The starting design is a 78-residue minibinder that lays two helices against its target, a DUF306 domain-containing protein from an unclassified Armatimonadota bacterium.

Target: MAPMPWMLSLAALLAAGLLGGCTRSQPFIGKWQGERTDILKGDESPTANTLRIVEVEIKRDGTFVYTSAGFPATGTFRPGNGGLLLDVKEVMGRSIESMGSSAVSQFRPLEVRRVDDTTIEIRDPGGVDRSWIQLKKVAEPATSP

Starting binder: DEEEEEELENAIMAFYKLMRLFGEEVKAEVAKDGAEVSEDTKKNIKNAKRIAKILIKYAKSKDLKDALKEVLAILEEI

A model of the two together, with the target as the first chain:
């Protein structure tokens, strides 16, 4: 009977959607850190180090904190492009919507892709540097080697 | 090398654009409400000033140095 196969297909799609969303984000949960290695080479001052640092924390509650050059951006994430898309909502504690429509158009979703269990890459397609930056997992709970 | 210089100048331009938006919003908020700047905003302002000062040192273009000085001036008013 055609109606019953459709109901089973719909239920499977809904279940896959719910599980897929949570499961697809699981490898990305955690705190990740890397550096832009070519900026201010030879300057080891704390400010130069801050300028090079890129961090992202991807949280189980569906939010993220992305920090570049010490400036935090926060928002929510969703699956996309075979990884995650990070939709920026606030920068430096300010809503990007409150900064006007031109500011909103400048904040494209950040793109995250998985490399392996300890490495992800992040890209800002709306930024000047649109290259993939390699980030390593940070603060992993110690496990017996 | 030329690729490293171009990347730095592009990063300085992106920093300038972000700091302009941030500074204008904070100034408007203070002017409108007379509200005191939050501790997180003070931290962001302090960080922005430190970064602008170091970038002035490395910027090669006069236009970018002037842009960074403008950022500093905006942040100092807050």
């Amino acid at each position: 009977m055609a109606p019953m196969p459709w109901m089973l297909s719909l239920a499977a799609l809904l279940a896959a959607g719910l599980l897929g969303g949570c499961t697809r984000s699981q490898p990305f949960i955690g705190k990740w850190q890397g550096e832009r290695t070519d900026i201010l080479k030879g300057d080891e001052s704390p400010t130069a180090n801050t300028l090079r640092i890129v961090e992202v924390e991807i949280k189980r509650d569906g939010t993220f904190v992305y920090t570049s050059a010490g400036f935090p951006a926060t928002g929510t994430f969703r699956p996309g492009n075979g990884g995650l898309l990070l939709d920026v909502k606030e920068v430096m504690g300010r809503s990007i919507e409150s900064m006007g429509s031109s500011a909103v158009s400048q904040f494209r979703p950040l793109e995250v892709r998985r490399v392996d269990d300890t490495t992800i890459e992040i890209r800002d397609p709306g930024g000047v540097d649109r290259s993939w930056i390699q980030l390593k997992k940070v603060a992993e709970p110690a496990t017996s080697p | 090398d030329e690729e490293e210089e171009e990347e730095l100048e592009n990063a300085i331009m992106a920093f300038y654009k972000l700091m302009r938006l941030f500074g204008e919003e904070v100034k408007a908020e203070v002017a409108k409400d007379g509200a005191e700047v939050s501790e997180d905003t003070k931290k962001n302002i302090k960080n922005a000033k430190r970064i602008a000062k170091i970038l002035i040192k490395y910027a090669k273009s006069k236009d970018l140095k002037d842009a960074l000085k403008e950022v500093l001036a905006i942040l100092e008013e807050i």

Both helices contact a nonpolar stretch of the target that includes F71 and M92. On one flank, binder Y58 meets target L40 and D43; on the other, binder E29 forms a salt bridge with target R94. All structures and binding effects here are computed, not measured, and may be mistaken.

We begin with N44Y in helix 2, where the asparagine rests on target M92 and hydrogen-bonds to its backbone. From what the model says, the change likely enhances binding greatly. The tyrosine gives up the hydrogen bond but covers target P72 as well as M92, so the added nonpolar contact probably outweighs the loss. This variant becomes the running best.

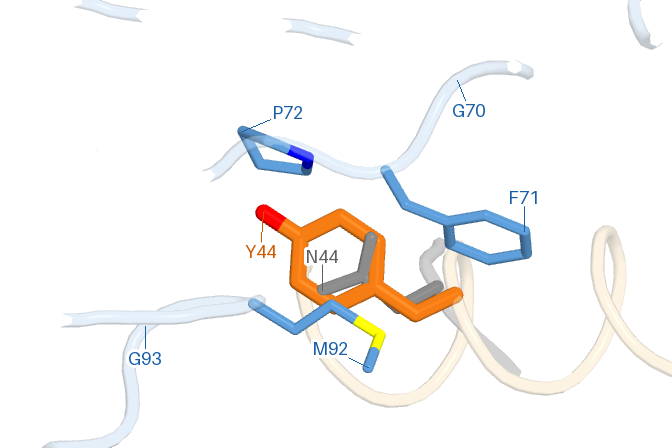
N44Y beside target F71, P72 and M92, with the old side chain gray, the new one orange and target residues blue. Dashes in these pictures mark polar contacts in a single prediction; the text goes by what most predictions agree on, which may be fewer bonds.

Next comes E7L/Y44K/R50K. Binder E7 lies against target I39 and near the like-charged D38, Y44 covers target P72 and M92, and R50 grazes target T47. For binding, the combination is predicted to be strongly detrimental. The model cannot place the variant reliably. Putting a charge where the ring sat is a plausible cause, though the three changes cannot be separated.

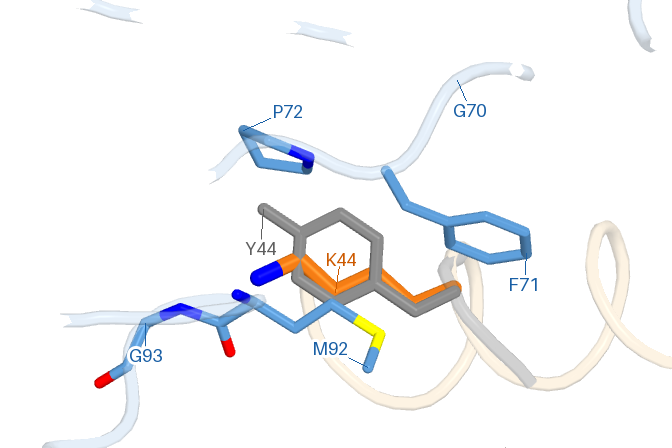
Y44K, laid onto the earlier design's pose, near target F71, P72 and M92.

I51T alters a helix 2 isoleucine that sits against target L51 and F71. For this variant, predicted binding deteriorates sharply. Threonine still reaches L51 but not F71, and binder N47 loses its hydrogen bond to the backbone of target A69. A smaller, more polar side chain seems to fill this nonpolar site poorly.

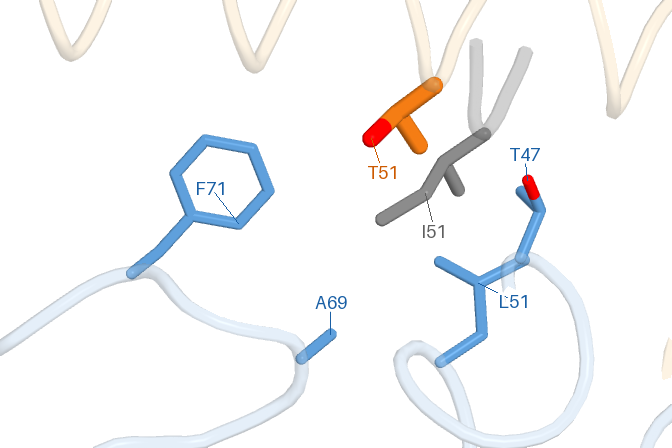
I51T among target T47, L51, A69 and F71.

In E25Q/E29D/Y44G, binder E25 starts out touching target M99 and hydrogen-bonding to S98, E29 pairs with target R94, and Y44 lies over target P72 and M92. The model says these changes likely weaken binding severely. No dependable complex emerges. Glycine removes the ring and aspartate shortens the acid's reach, and either could contribute.

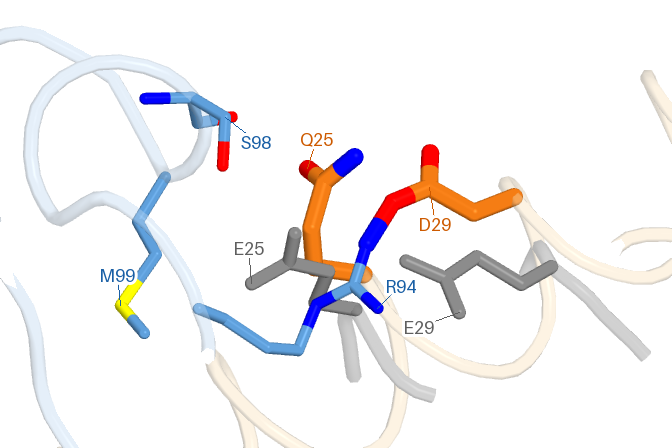
E25Q and E29D near target R94, S98 and M99.

E29Q by itself removes the charge from the binder's salt bridge to target R94. For binding, it is predicted to be neutral. Glutamine hydrogen-bonds to R94 while binder E25 takes up a salt bridge with it, which may compensate. The running best is still the N44Y variant.

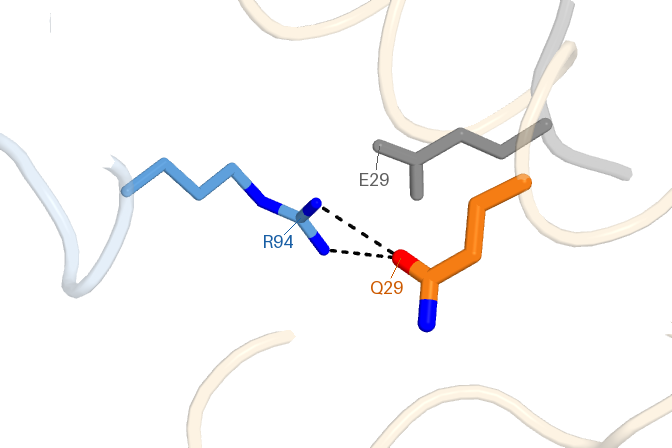
E29Q beside target R94.

E4I/E29K replaces two binder acids: E4, which pairs with target K41 and lies against the like-charged D38, and E29, the partner of target R94. For this variant, computed binding falls steeply. Its position on the target is uncertain. Both salt-bridging acids are gone, and the new lysine would face an arginine, so electrostatics is a reasonable suspect.

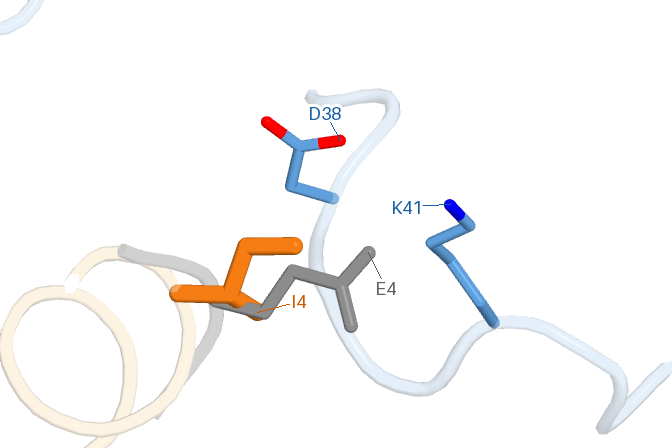
E4I, laid onto the earlier design's pose, near target D38 and K41.

Now take A14G/M19L in helix 1. Binder A14 has no steady contact, and M19 touches target F71 and M92. According to the model, the pair likely enhances binding. G14 just brushes target V128, and L19 keeps only F71. Elsewhere, binder L8 gains target I39, and binder F15 gains target L51 and A69. The helix may be settling more snugly, though neither change can claim the credit alone. Both join N44Y in the running best.

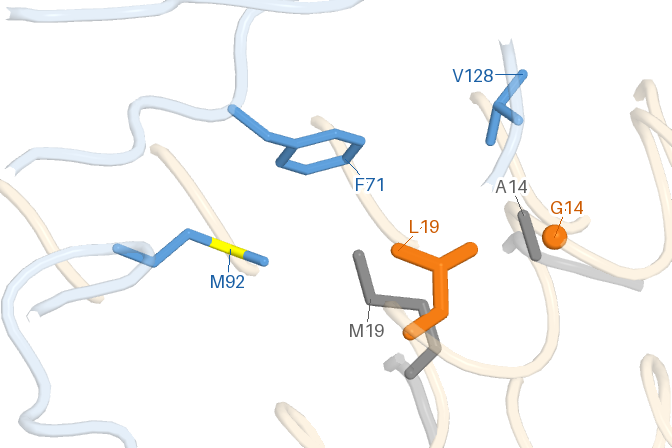
M19L and A14G with target F71, M92 and V128.

In A11R/G14M/L21Y, binder A11 lightly touches target I39 and V128, G14 lightly touches V128, and L21 rests on target A103 and F107. For binding, the set is expected to be highly detrimental. Yet R11 forms salt bridges with target D38 and D129, M14 meets V128, and Y21 hydrogen-bonds to the backbone of target M99. These gains do not explain the result. Possible costs are R11 lying near the positive target R36, and position 21 losing A103 and F107.

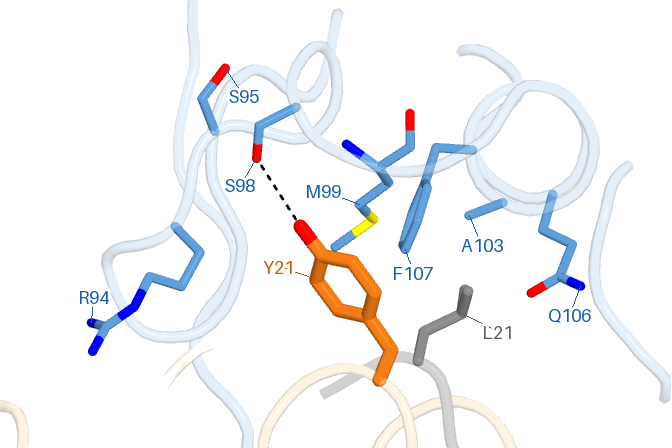
L21Y near target M99, A103, Q106 and F107.

F15Q replaces a binder ring that contacts target L51, A69 and V128. For this variant, modelled binding deteriorates greatly. Glutamine only skims target A69 and F71, and binder N47 loses its hydrogen bond to A69. A flexible amide is probably a poor substitute for a broad nonpolar surface here.

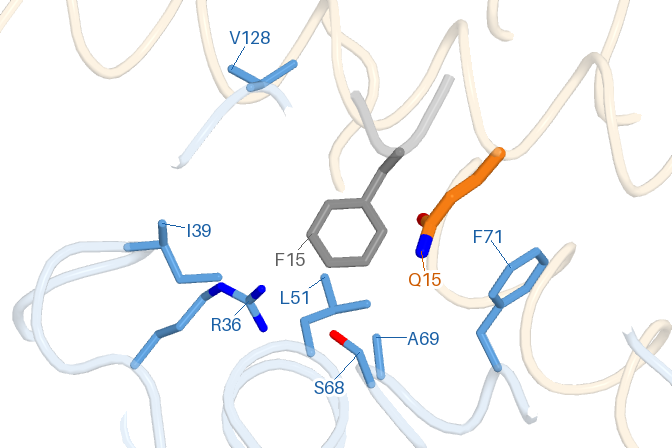
F15Q among target L51, A69, F71 and V128.

N10P changes a helix 1 residue that makes only glancing contact with target R130. From what the model says, it likely diminishes binding by a wide margin. Proline skims target V128, while binder F15 loses target L51 and binder N47 loses target A69 and F71. Proline lacks the backbone NH that a helix needs, so the damage probably spreads through the helix's shape.

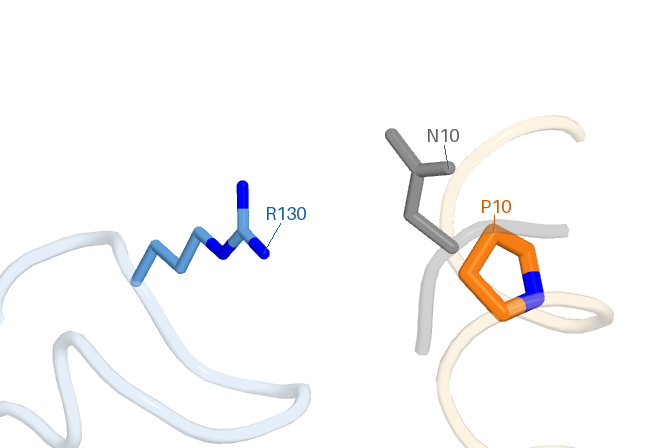
N10P near target R130.

Consider L19Y/Y44R/R50I. Binder L19 contacts target F71, Y44 covers target P72 and M92, and R50 grazes target T47. For binding, the trio is predicted to be very harmful. No trustworthy arrangement is found. A charge at position 44 is again suspect, but so is the bulkier residue at 19.

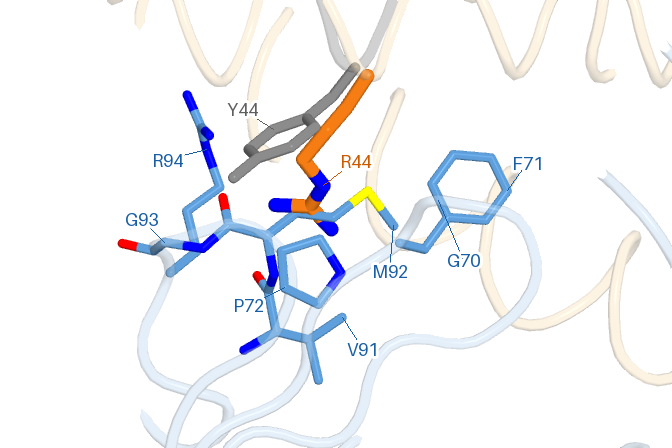
Y44R, laid onto the earlier design's pose, near target F71, P72, M92 and R94.

In K17F/L18I/E25T, binder K17 barely reaches target Q106, L18 contacts target F71, M92 and F107, and E25 lies on target R94 and M99. For this variant, predicted binding deteriorates, though less drastically. F17 rests on Q106 and T25 keeps both neighbors, but I18 retains only F107. Isoleucine branches closer to the backbone than leucine and may fit this spot less well.

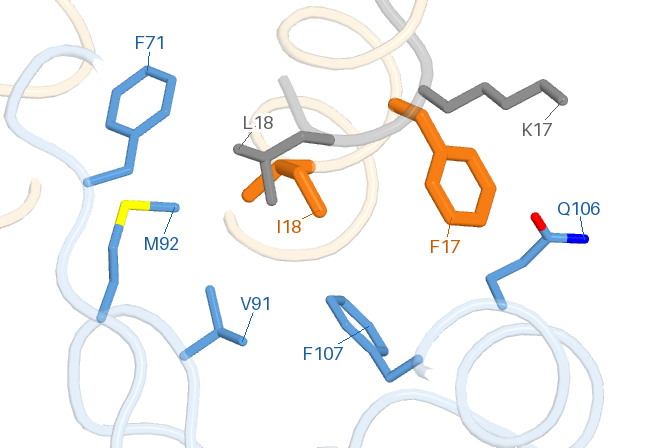
L18I and K17F near target F71, M92, Q106 and F107.

L21Q/E25S/Y58E touches both flanks. Binder L21 sits on target A103 and F107, E25 on target R94 and M99, and Y58 on target L40 and D43, with a hydrogen bond to the latter. The model says the changes likely reduce binding substantially. S25 hydrogen-bonds to R94, but Q21 trades F107 for M99, and E58 puts a negative charge beside D43. Repulsion and lost nonpolar contact could both matter.

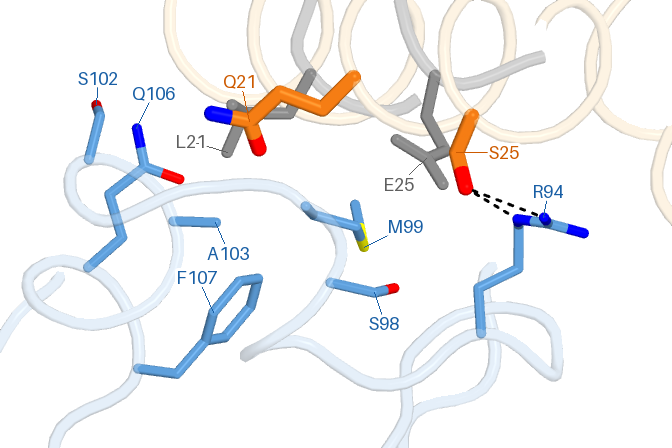
L21Q and E25S near target R94, M99, A103 and F107.

In E7I/L21F/F22L, binder E7 lies near the like-charged target D38, L21 rests on target A103 and F107, and F22 on target M92 and R94. For binding, the combination is predicted to be beneficial. I7 makes no steady contact, L22 keeps M92, and F21 spans target V91, M92, M99 and F107. Broader nonpolar coverage and relief of repulsion are both plausible reasons. All three changes enter the running best.

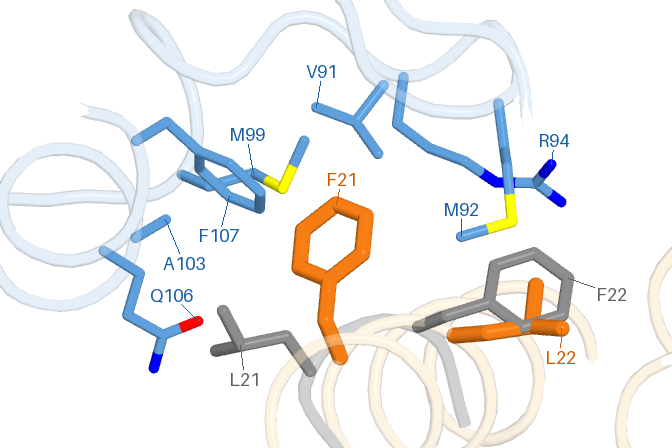
L21F and F22L among target V91, M92, R94, M99 and F107.

A11V enlarges a binder residue that only brushes target I39 and V128. For this variant, computed binding is essentially unchanged. Valine contacts both more fully, so there seems to be room here but little reward for filling it. The running best keeps alanine.

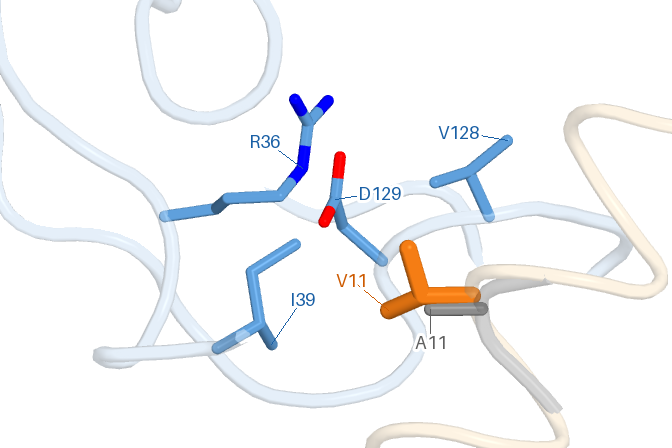
A11V near target I39 and V128.

In E25T/V26S/Y44L, binder E25 touches target M99, V26 grazes target R94, and Y44 covers target F71, P72 and M92. From what the model says, the set likely has little effect on binding. T25 and S26 both hydrogen-bond to R94, while L44 keeps only M92. The new bonds may offset lost packing, or leucine may simply suffice. The changes are not carried forward.

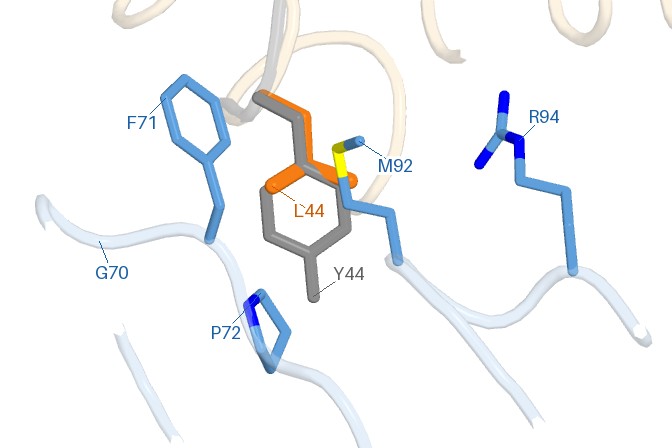
Y44L near target F71, P72 and M92.

The overall best is therefore E7I/A14G/M19L/L21F/F22L/N44Y, predicted to bind far better than the start, with a confidently modelled interface.

Final binder: DEEEEEILENAIMGFYKLLRFLGEEVKAEVAKDGAEVSEDTKKYIKNAKRIAKILIKYAKSKDLKDALKEVLAILEEI

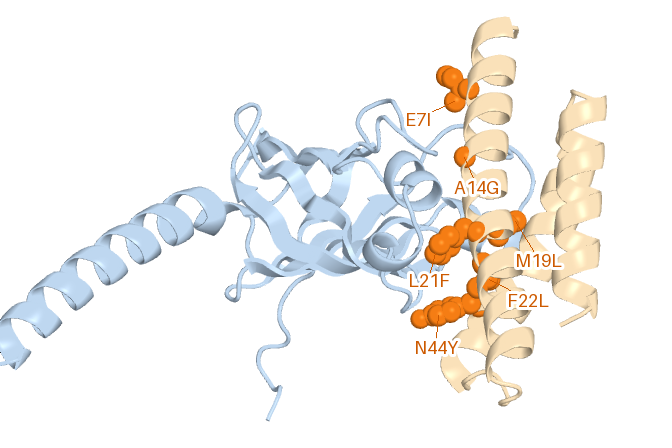
The final complex, with the target pale blue, the binder pale orange and side chains that differ from the start as orange spheres.

What the predictions favor against this target is nonpolar coverage of F71, M92 and their neighbors. Single changes give the clearest evidence: on the binder, phenylalanine at 15 and isoleucine at 51 beat polar replacements, and tyrosine at 44 beats asparagine. Evidence from combined changes also supports leucine at 18, 19 and 22 and phenylalanine at 21, and suggests that leucine can serve at 44.

At the edges, the favored designs keep binder Y58 against target L40 and D43, binder N47 bonded to the backbone of target A69, and an acid or amide at binder position 29 facing target R94. The predictions argue against proline at binder position 10 and, less certainly, against a positive charge or glycine at 44 and like charges facing target R94 or D43. Extra salt bridges and hydrogen bonds do not by themselves ensure better predicted binding.